An isoleucine in a loop just past the end of a strand is the landmark of this site on a dirigent protein from flowering plants (Mesangiospermae). The binder is a helical minibinder of 70 residues. Every structure and outcome here is a computed prediction, and none has been tested at the bench.

Target sequence: MSNPLNLTTTNFFFLIFTITILYVTYTIPRLQLQQPKQTNLVFYVHDYLTGHDMSAITVAGKSGTSSSILHFGTILAVDDPVTEGPSIESKEIGRAQGFYINSQLDGKGLHLVFSVIFTDGDFKGSTLEIQGADIFTMKEREYGIVSGTGYFRFVKGYGVMETEFMDIANLRAILKHNVTVKHY

Starting binder: DDYTPEELLEKAKQIAEELGLDYEEYKDFFSWMLPQYKDDTEAARANRKAFKEFLIEFLKNEAEAKRRKQ

Predicted structure:
């Protein structure tokens, strides 16, 4: 048998417990519905300093040699095709636009600052904004995804770049990018 | 004037030693670039010559950079 205080106290704690359970069961699923997506992208950037399809030019520092990018202070402006496969004949899905600078005193590193602007495919109209070091003596060079637009708004992520093909004689390169991002 | 890929690595080692550099610091970098230059075509032969010139300039820049740090 319960006394009046015990019965009233039991009902009060049952109500608080019920409200807490309802609150938790209502809010936890809603919070989990906002889980970020992970998107993995592989694409190829064509950085051509020569030819009729030239996509990059030296705008500061030494130019005109196969080693010009090895010199501290060299800056190149780029508007590079971005393709699904390693061939330039592969489907173009975007442009890599911006610059890179040799900002390492011993010349062994670049700093990348560019947008990948998607012009076709699932992400058309969206951008990924890229900044990071390119220590090109390394096989794989990791960089940051510092921002994104459209599909990639509020993005966080990184990319890994490696040289797919290098034509040193003609200063033409194909760079494979493996990008991992989380976004909503 | 045309080197095999393996002869290019030997040349790079000789040049590094002549410049007072430790070739082991660069061995992996040169080795992972090497497969791009193995074809037996006119373009590939031109690229091997250009790669040799690249290796020479890279190693000279390395030697100069290390002297500046002394």
């Amino acid at each position: 048998m319960s006394n009046p205080l015990n019965l009233t106290t039991t009902n009060f704690f049952f109500l608080i417990f019920t409200i807490t359970i309802l609150y938790v069961t209502y809010t936890i699923p809603r919070l989990q519905l906002q889980q970020p997506k992970q998107t993995n992208l592989v694409f190829y950037v064509h950085d051509y300093l020569t030819g009729h399809d030239m996509s990059a030019i030296t705008v500061a520092g030494k130019s005109g040699t196969s080693s010009s990018i090895l010199h501290f202070g060299t800056i190149l402006a780029v508007d590079d095709p971005v393709t699904e496969g390693p061939s330039i004949e592969s489907k173009e899905i975007g442009r890599a636009q911006g610059f890179y600078i040799n900002s390492q005193l011993d010349g062994k590193g670049l700093h990348l600052v560019f947008s990948v602007i998607f012009t076709d495919g699932d992400f058309k109209g969206s951008t990924l904004e890229i900044q990071g070091a390119d220590i090109f003596t390394m096989k794989e060079r990791e960089y940051g995804i510092v921002s994104g637009t459209g599909y990639f708004r509020f993005v966080k992520g990184y990319g890994v770049m490696e040289t797919e093909f290098m034509d040193i004689a003609n200063l033409r390169a194909i760079l494979k990018h493996n990008v991992t991002v989380k976004h909503y | 004037d045309d080197y095999t890929p393996e002869e290019l690595l030997e040349k790079a080692k000789q040049i590094a030693e002549e410049l007072g550099l430790d070739y082991e610091e660069y061995k992996d970098f040169f080795s992972w670039m090497l497969p791009q230059y193995k074809d037996d075509t006119e373009a590939a032969r031109a690229n091997r010559k250009a790669f040799k010139e690249f290796l020479i300039e890279f190693l000279k820049n390395e030697a100069e950079a290390k002297r500046r740090k002394q």

That isoleucine is the target's Ile168, and the binder's Tyr37, Ala50, Phe51 and Phe54 gather around it. The binder's second helix meets the target strand from Thr163 to Asp167 and the loop from Phe136 to Lys139. Its third helix reaches toward the target's Leu70, Asp106 and Lys108. Each mutant is compared with the baseline, the best design so far.

The first mutant is M33F+F51L+A65L. The binder's Met33 grazes the target's Ile168, Phe51 rests against that same residue, and Ala65 lies on the target's Asp106. Introducing these edits is predicted to leave binding intact, and the baseline stays. Phe33 and Leu51 both contact Ile168 and Leu65 still meets Asp106, while the binder's Phe29 and Glu57 lose contacts. Small gains and losses may cancel.

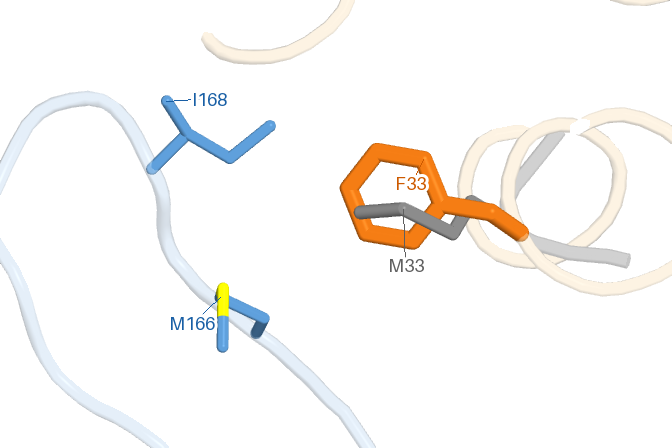
M33F near the target's Met166 and Ile168, with the old side chain gray, the new one orange and target residues blue. The close-ups each come from a single predicted structure, whose polar contacts are dashed; the discussion ignores those that don't recur across predictions.

Next is E62T. The binder's Glu62 forms a salt bridge with the target's Lys108 but also sits near its negatively charged Asp106. Judged against the baseline, this mutant's predicted hold is far firmer, and it becomes the new baseline. Thr62 hydrogen-bonds to Lys108, and the binder's Ala50 gains a backbone hydrogen bond to the target's Ser66. A neutral polar group probably keeps the lysine as a partner while escaping repulsion from the aspartate. A salt bridge has to be weighed together with its neighbors.

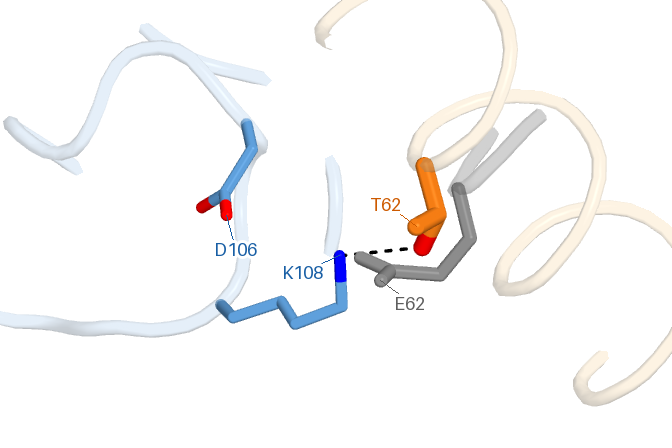
E62T with the target's Asp106 and Lys108.

W32P+Q36D+F58Y edits both contacting helices. The binder's Trp32 lies against the target's Met138, Lys139 and Thr163. Gln36 touches the target's Phe165 and hydrogen-bonds to its Met166 backbone, and Phe58 meets its Leu70, Lys108 and Thr137. Under these edits, the modelled interface becomes far weaker, so they are dropped. The mutant cannot be placed reliably on the target, leaving no new contacts to read. Proline within a helix is a natural suspect, but the blame cannot be assigned to one edit.

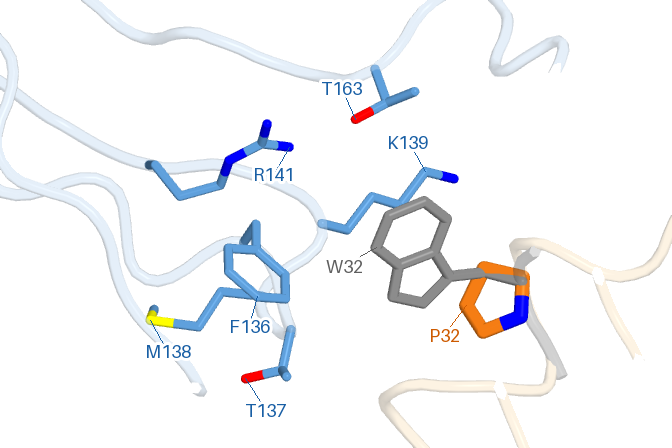
W32P, laid onto the baseline's pose, near the target's Thr137, Met138, Lys139 and Thr163.

In N47Q+E57R+T62I, all the edits fall in the third helix. The binder's Asn47 hydrogen-bonds to the target's Asp167 and the backbone of Ile168 and Ala169. Glu57 touches the target's Ser67 and Leu70 and hydrogen-bonds to its His71, while Thr62 bonds to its Lys108. Predicted binding strength seems far lower than for the baseline, which stands. Gln47 keeps the hydrogen bonds, but Arg57 only brushes Leu70, and Ile62 touches Asp106 and Lys108 without bonding. The polar contacts lost at 57 and 62 are plausible causes, though neither is isolated.

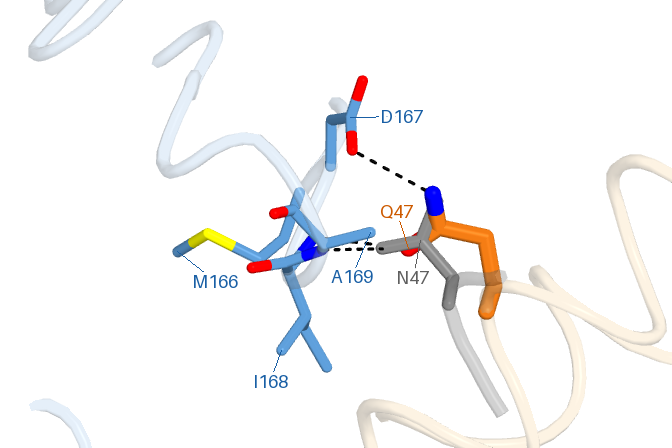
N47Q with the target's Asp167, Ile168 and Ala169.

Q36V replaces the binder glutamine that lies on the target's Phe165 and bonds to its Met166 backbone. Introducing it is expected to lower binding sharply, and it is discarded. Val36 still touches Phe165, but its side chain cannot hydrogen-bond, and the binder's Tyr37 loses its own bond to Met166. This stretch of target backbone apparently needs a polar partner with enough reach.

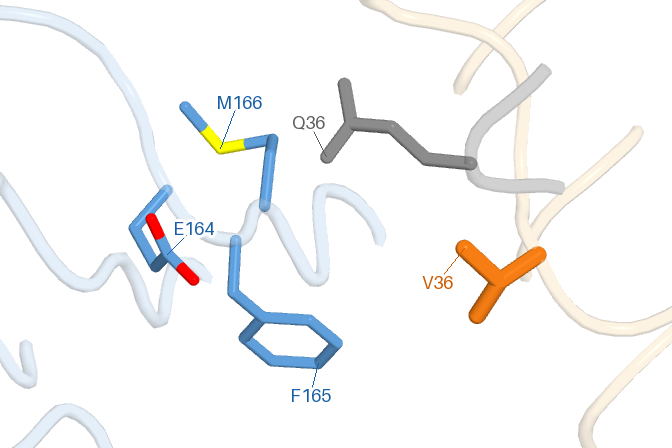
Q36V beside the target's Glu164, Phe165 and Met166.

One position along, Y37N edits the binder tyrosine that also hydrogen-bonds to the target's Met166 backbone. Against the baseline, this mutant's computed hold is much looser, so Tyr37 stays. Asn37 makes no lasting contact, the binder's Gln36 lets go of Phe165 and Met166, and its Asn47 loses the bond to the target's Asp167. Asparagine is polar but probably too short, and the neighboring contacts seem to depend on this position being filled.

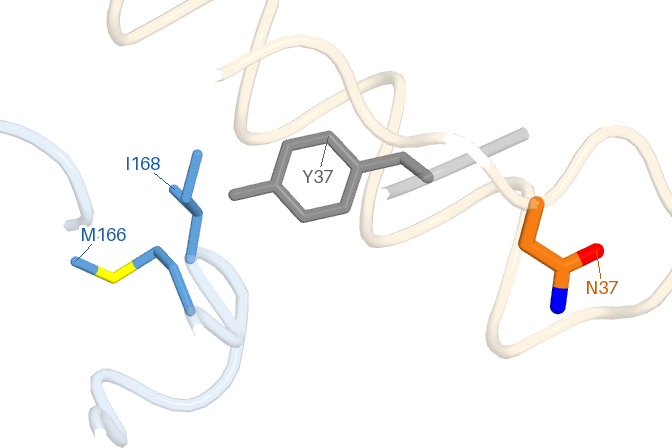
Y37N with the target's Met166 and Ile168.

Y37F removes only the hydroxyl from that tyrosine, whose partner is the target's Met166 backbone. Under this edit, the interface is predicted to become weaker, and the baseline is kept. Phe37 rests against the target's Ile168 with no bond to Met166, and the binder's Gln36 slips off Phe165. The loss is smaller than with asparagine, suggesting that the ring provides useful bulk and the hydroxyl adds to it.

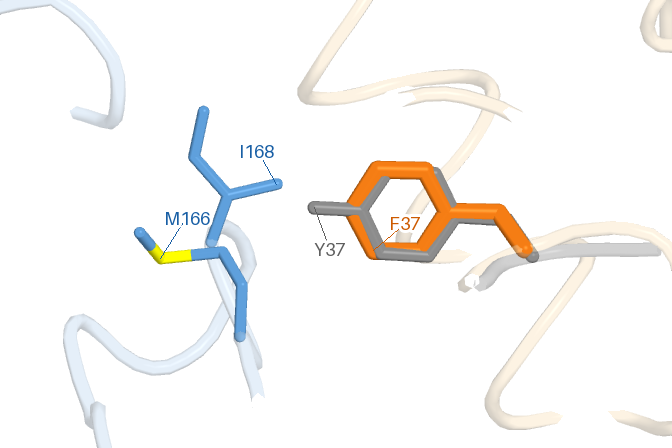
Y37F with the target's Met166 and Ile168.

F29G strips the side chain from the binder's Phe29, which lies against the target's Phe136 and Thr137. Binding strength in the prediction seems lower than for the baseline, and the edit is set aside. Gly29 hardly reaches Thr137, while the binder's Trp32 and Met33 lose touch with the target's Met138 and Met166, respectively. The missing nonpolar surface likely matters, and glycine may also loosen the helix.

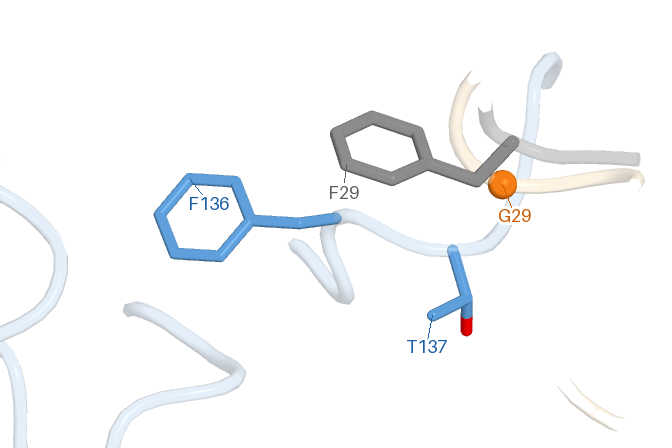
F29G with the target's Phe136 and Thr137.

Then comes W32R+P35A+T62Q. The binder's Trp32 touches the target's Met138, Lys139 and Thr163, Pro35 has no regular partner, and Thr62 bonds to the target's Lys108. Introducing these edits is predicted to raise binding, and this mutant becomes the baseline. Arg32 hydrogen-bonds to the Thr137 backbone and lies along Lys139, Gln62 bonds to the Asp106 backbone, and Ala35 stays clear of the target. The binder's Glu25 now forms a salt bridge with Lys108, and its Gln36 adds a bond to the target's Glu164 backbone. The new polar contacts may help, as may a helix relieved of its proline, but the credit belongs to the set.

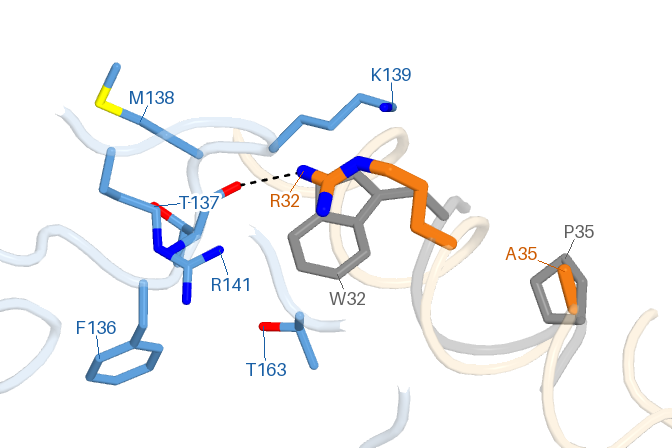
W32R and P35A, with the target's Thr137, Met138, Lys139 and Thr163.

A46K lengthens the binder's Ala46, which only skims the target's Ala169. Judged against the baseline, the modelled hold is neither firmer nor looser, so the edit is not adopted. Lys46 skims Ala169 too, and its extra length probably extends into solvent.

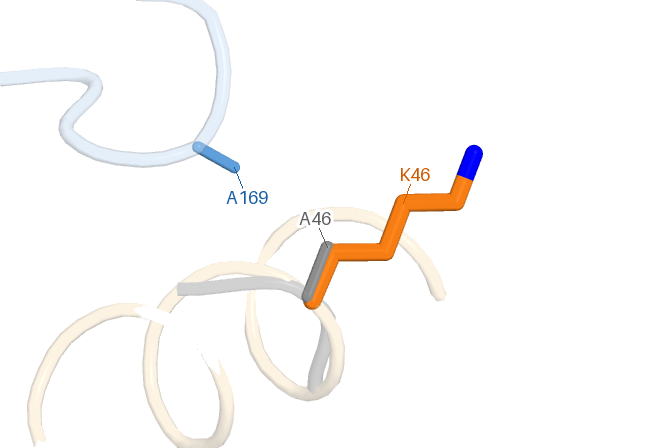
A46K near the target's Ala169.

D39P edits the binder loop after the second helix, where Asp39 has no consistent contact with the target. Under it, the predicted interface becomes far weaker, and Asp39 is retained. Pro39 is also out of contact, and the only loss is between the binder's Tyr37 and the target's Phe165. The contacts do not explain so large a drop; proline may distort the loop that positions the two contacting helices.

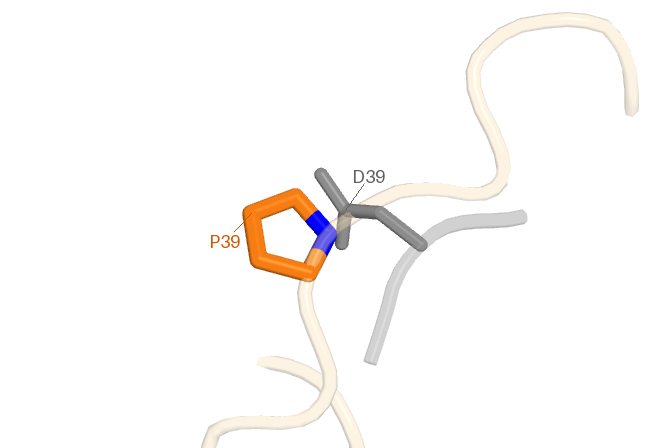
D39P, with the baseline binder laid onto the mutant's pose and no target residue close enough to draw.

L19K+A46K+K69R combines edits in the first and third helices. The binder's Leu19 and Lys69 have no steady partners on the target, and Ala46 grazes its Ala169. Computed binding strength seems level with the baseline, which is unchanged. Lys19 stays away, Lys46 brushes the target's Ala169 and Asn170, and Arg69 brushes its Leu105. The binder's Gln36 loses its bond to Glu164. Such glancing contacts apparently count for little.

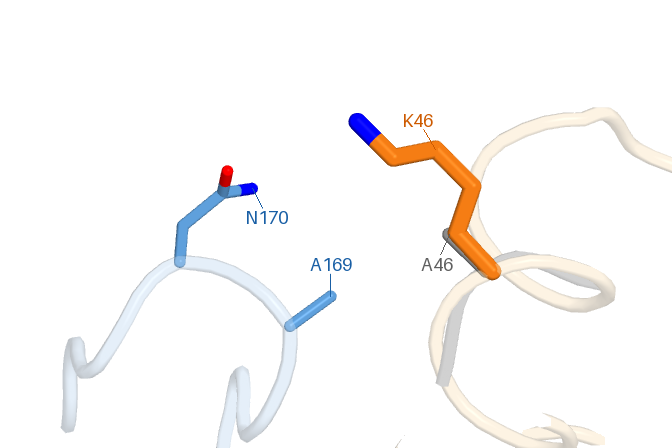
A46K near the target's Ala169 and Asn170.

K69R on its own replaces a lysine near the binder's C-terminus that does not engage the target. Introducing it is expected to leave binding intact, and the baseline keeps Lys69. Arg69 finds no stable contact either, as might be expected of a charge-preserving swap outside the interface.

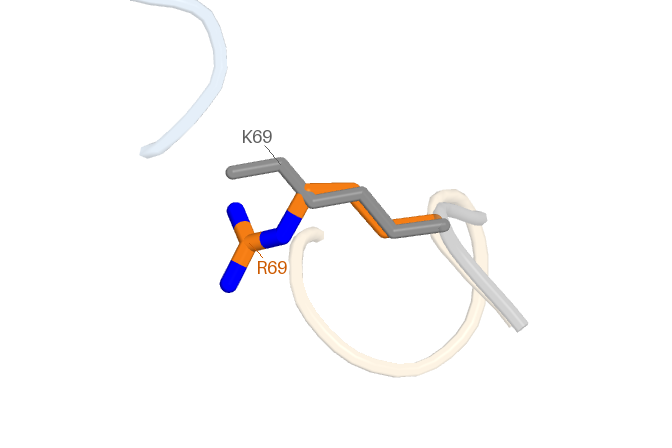
K69R, with no target residue close enough to draw.

A50S adds a hydroxyl to the binder's Ala50, which nestles against the target's Ile168 and Ala169. Compared with the baseline, the predicted hold is no firmer and no looser, so Ala50 remains. Serine keeps the same contacts without a new hydrogen bond, and is probably small enough to fit the same space.

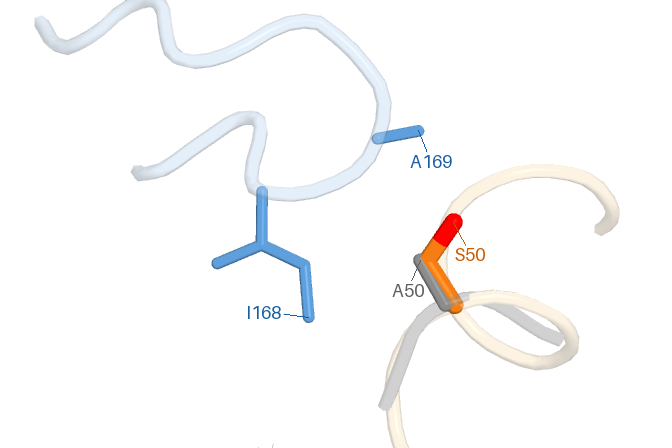
A50S with the target's Ile168 and Ala169.

A46V puts a branched side chain where the binder's Ala46 grazes the target's Ala169. Under this edit, the modelled interface becomes neither stronger nor weaker, and the baseline stands. Val46 is just as marginal a contact, and the binder's Gln36 again loses its Glu164 bond, which thus looks dispensable. With alanine, lysine and valine faring alike, position 46 appears to lie on a tolerant rim.

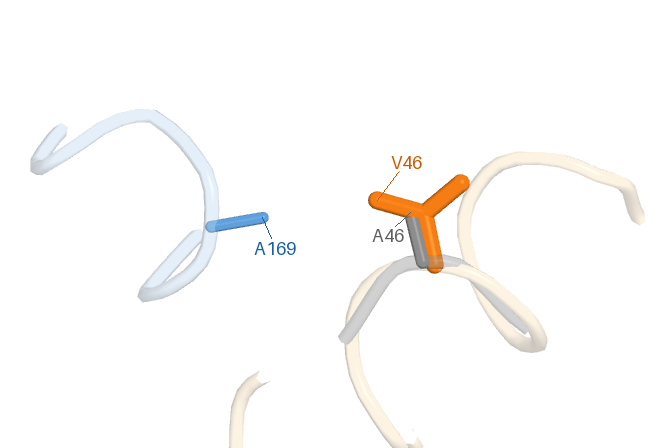
A46V near the target's Ala169.

F58Q replaces the binder's Phe58, which sits against the target's Lys108, Phe136 and Thr137. Predicted binding strength seems lower than for the baseline, and the edit is dropped. Gln58 makes only light contact with those residues and the target's Leu70, and the salt bridge from the binder's Glu25 to Lys108 disappears. The ring probably fills this space better and may hold the lysine in place.

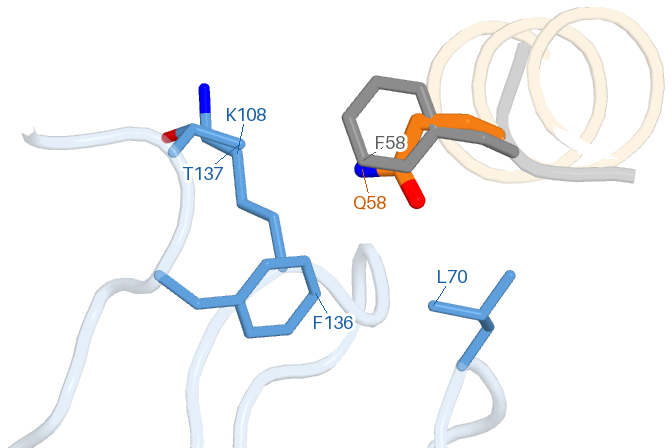
F58Q with the target's Leu70, Lys108, Phe136 and Thr137.

The best design overall is the W32R+P35A+T62Q mutant, which differs from the start by W32R+P35A+E62Q. It is predicted to bind far better than the starting binder, with a confidently modelled interface.

Final binder: DDYTPEELLEKAKQIAEELGLDYEEYKDFFSRMLAQYKDDTEAARANRKAFKEFLIEFLKNQAEAKRRKQ

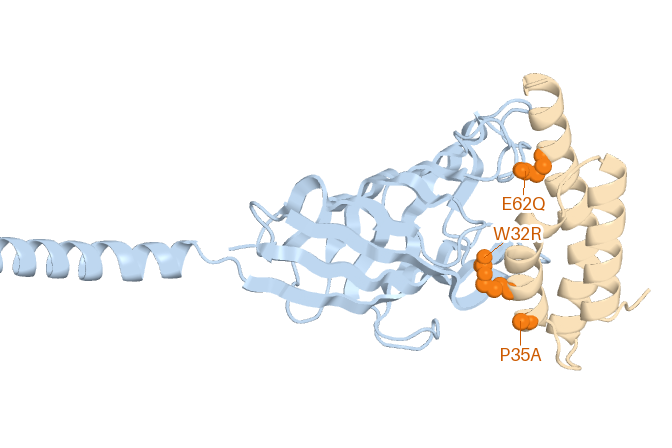
The whole final complex, with the target pale blue, the binder pale orange and side chains that differ from the start as orange spheres.

The predictions favor a binder that hydrogen-bonds to the target's backbone at Met166, using a long polar side chain at 36 (glutamine) and a ring with a hydroxyl at 37 (tyrosine). They favor phenylalanines at binder positions 29 and 58 against the target's Phe136 and Thr137. Near the target's Asp106 and Lys108, position 62 does best with a neutral polar residue, threonine or glutamine.

The favored design also surrounds the target's Ile168 with Met33, Phe51, Phe54 and a small residue at 50, and keeps polar contacts through Arg32, Asn47 and Glu57, although of these only position 50 is tested alone. Binder positions 46 and 69 tolerate the edits tried. The predictions argue against a negative charge beside the target's Asp106, shorter side chains at binder positions 36 and 37, loss of the rings at 29 and 58, and proline at 39 or, less certainly, at 32.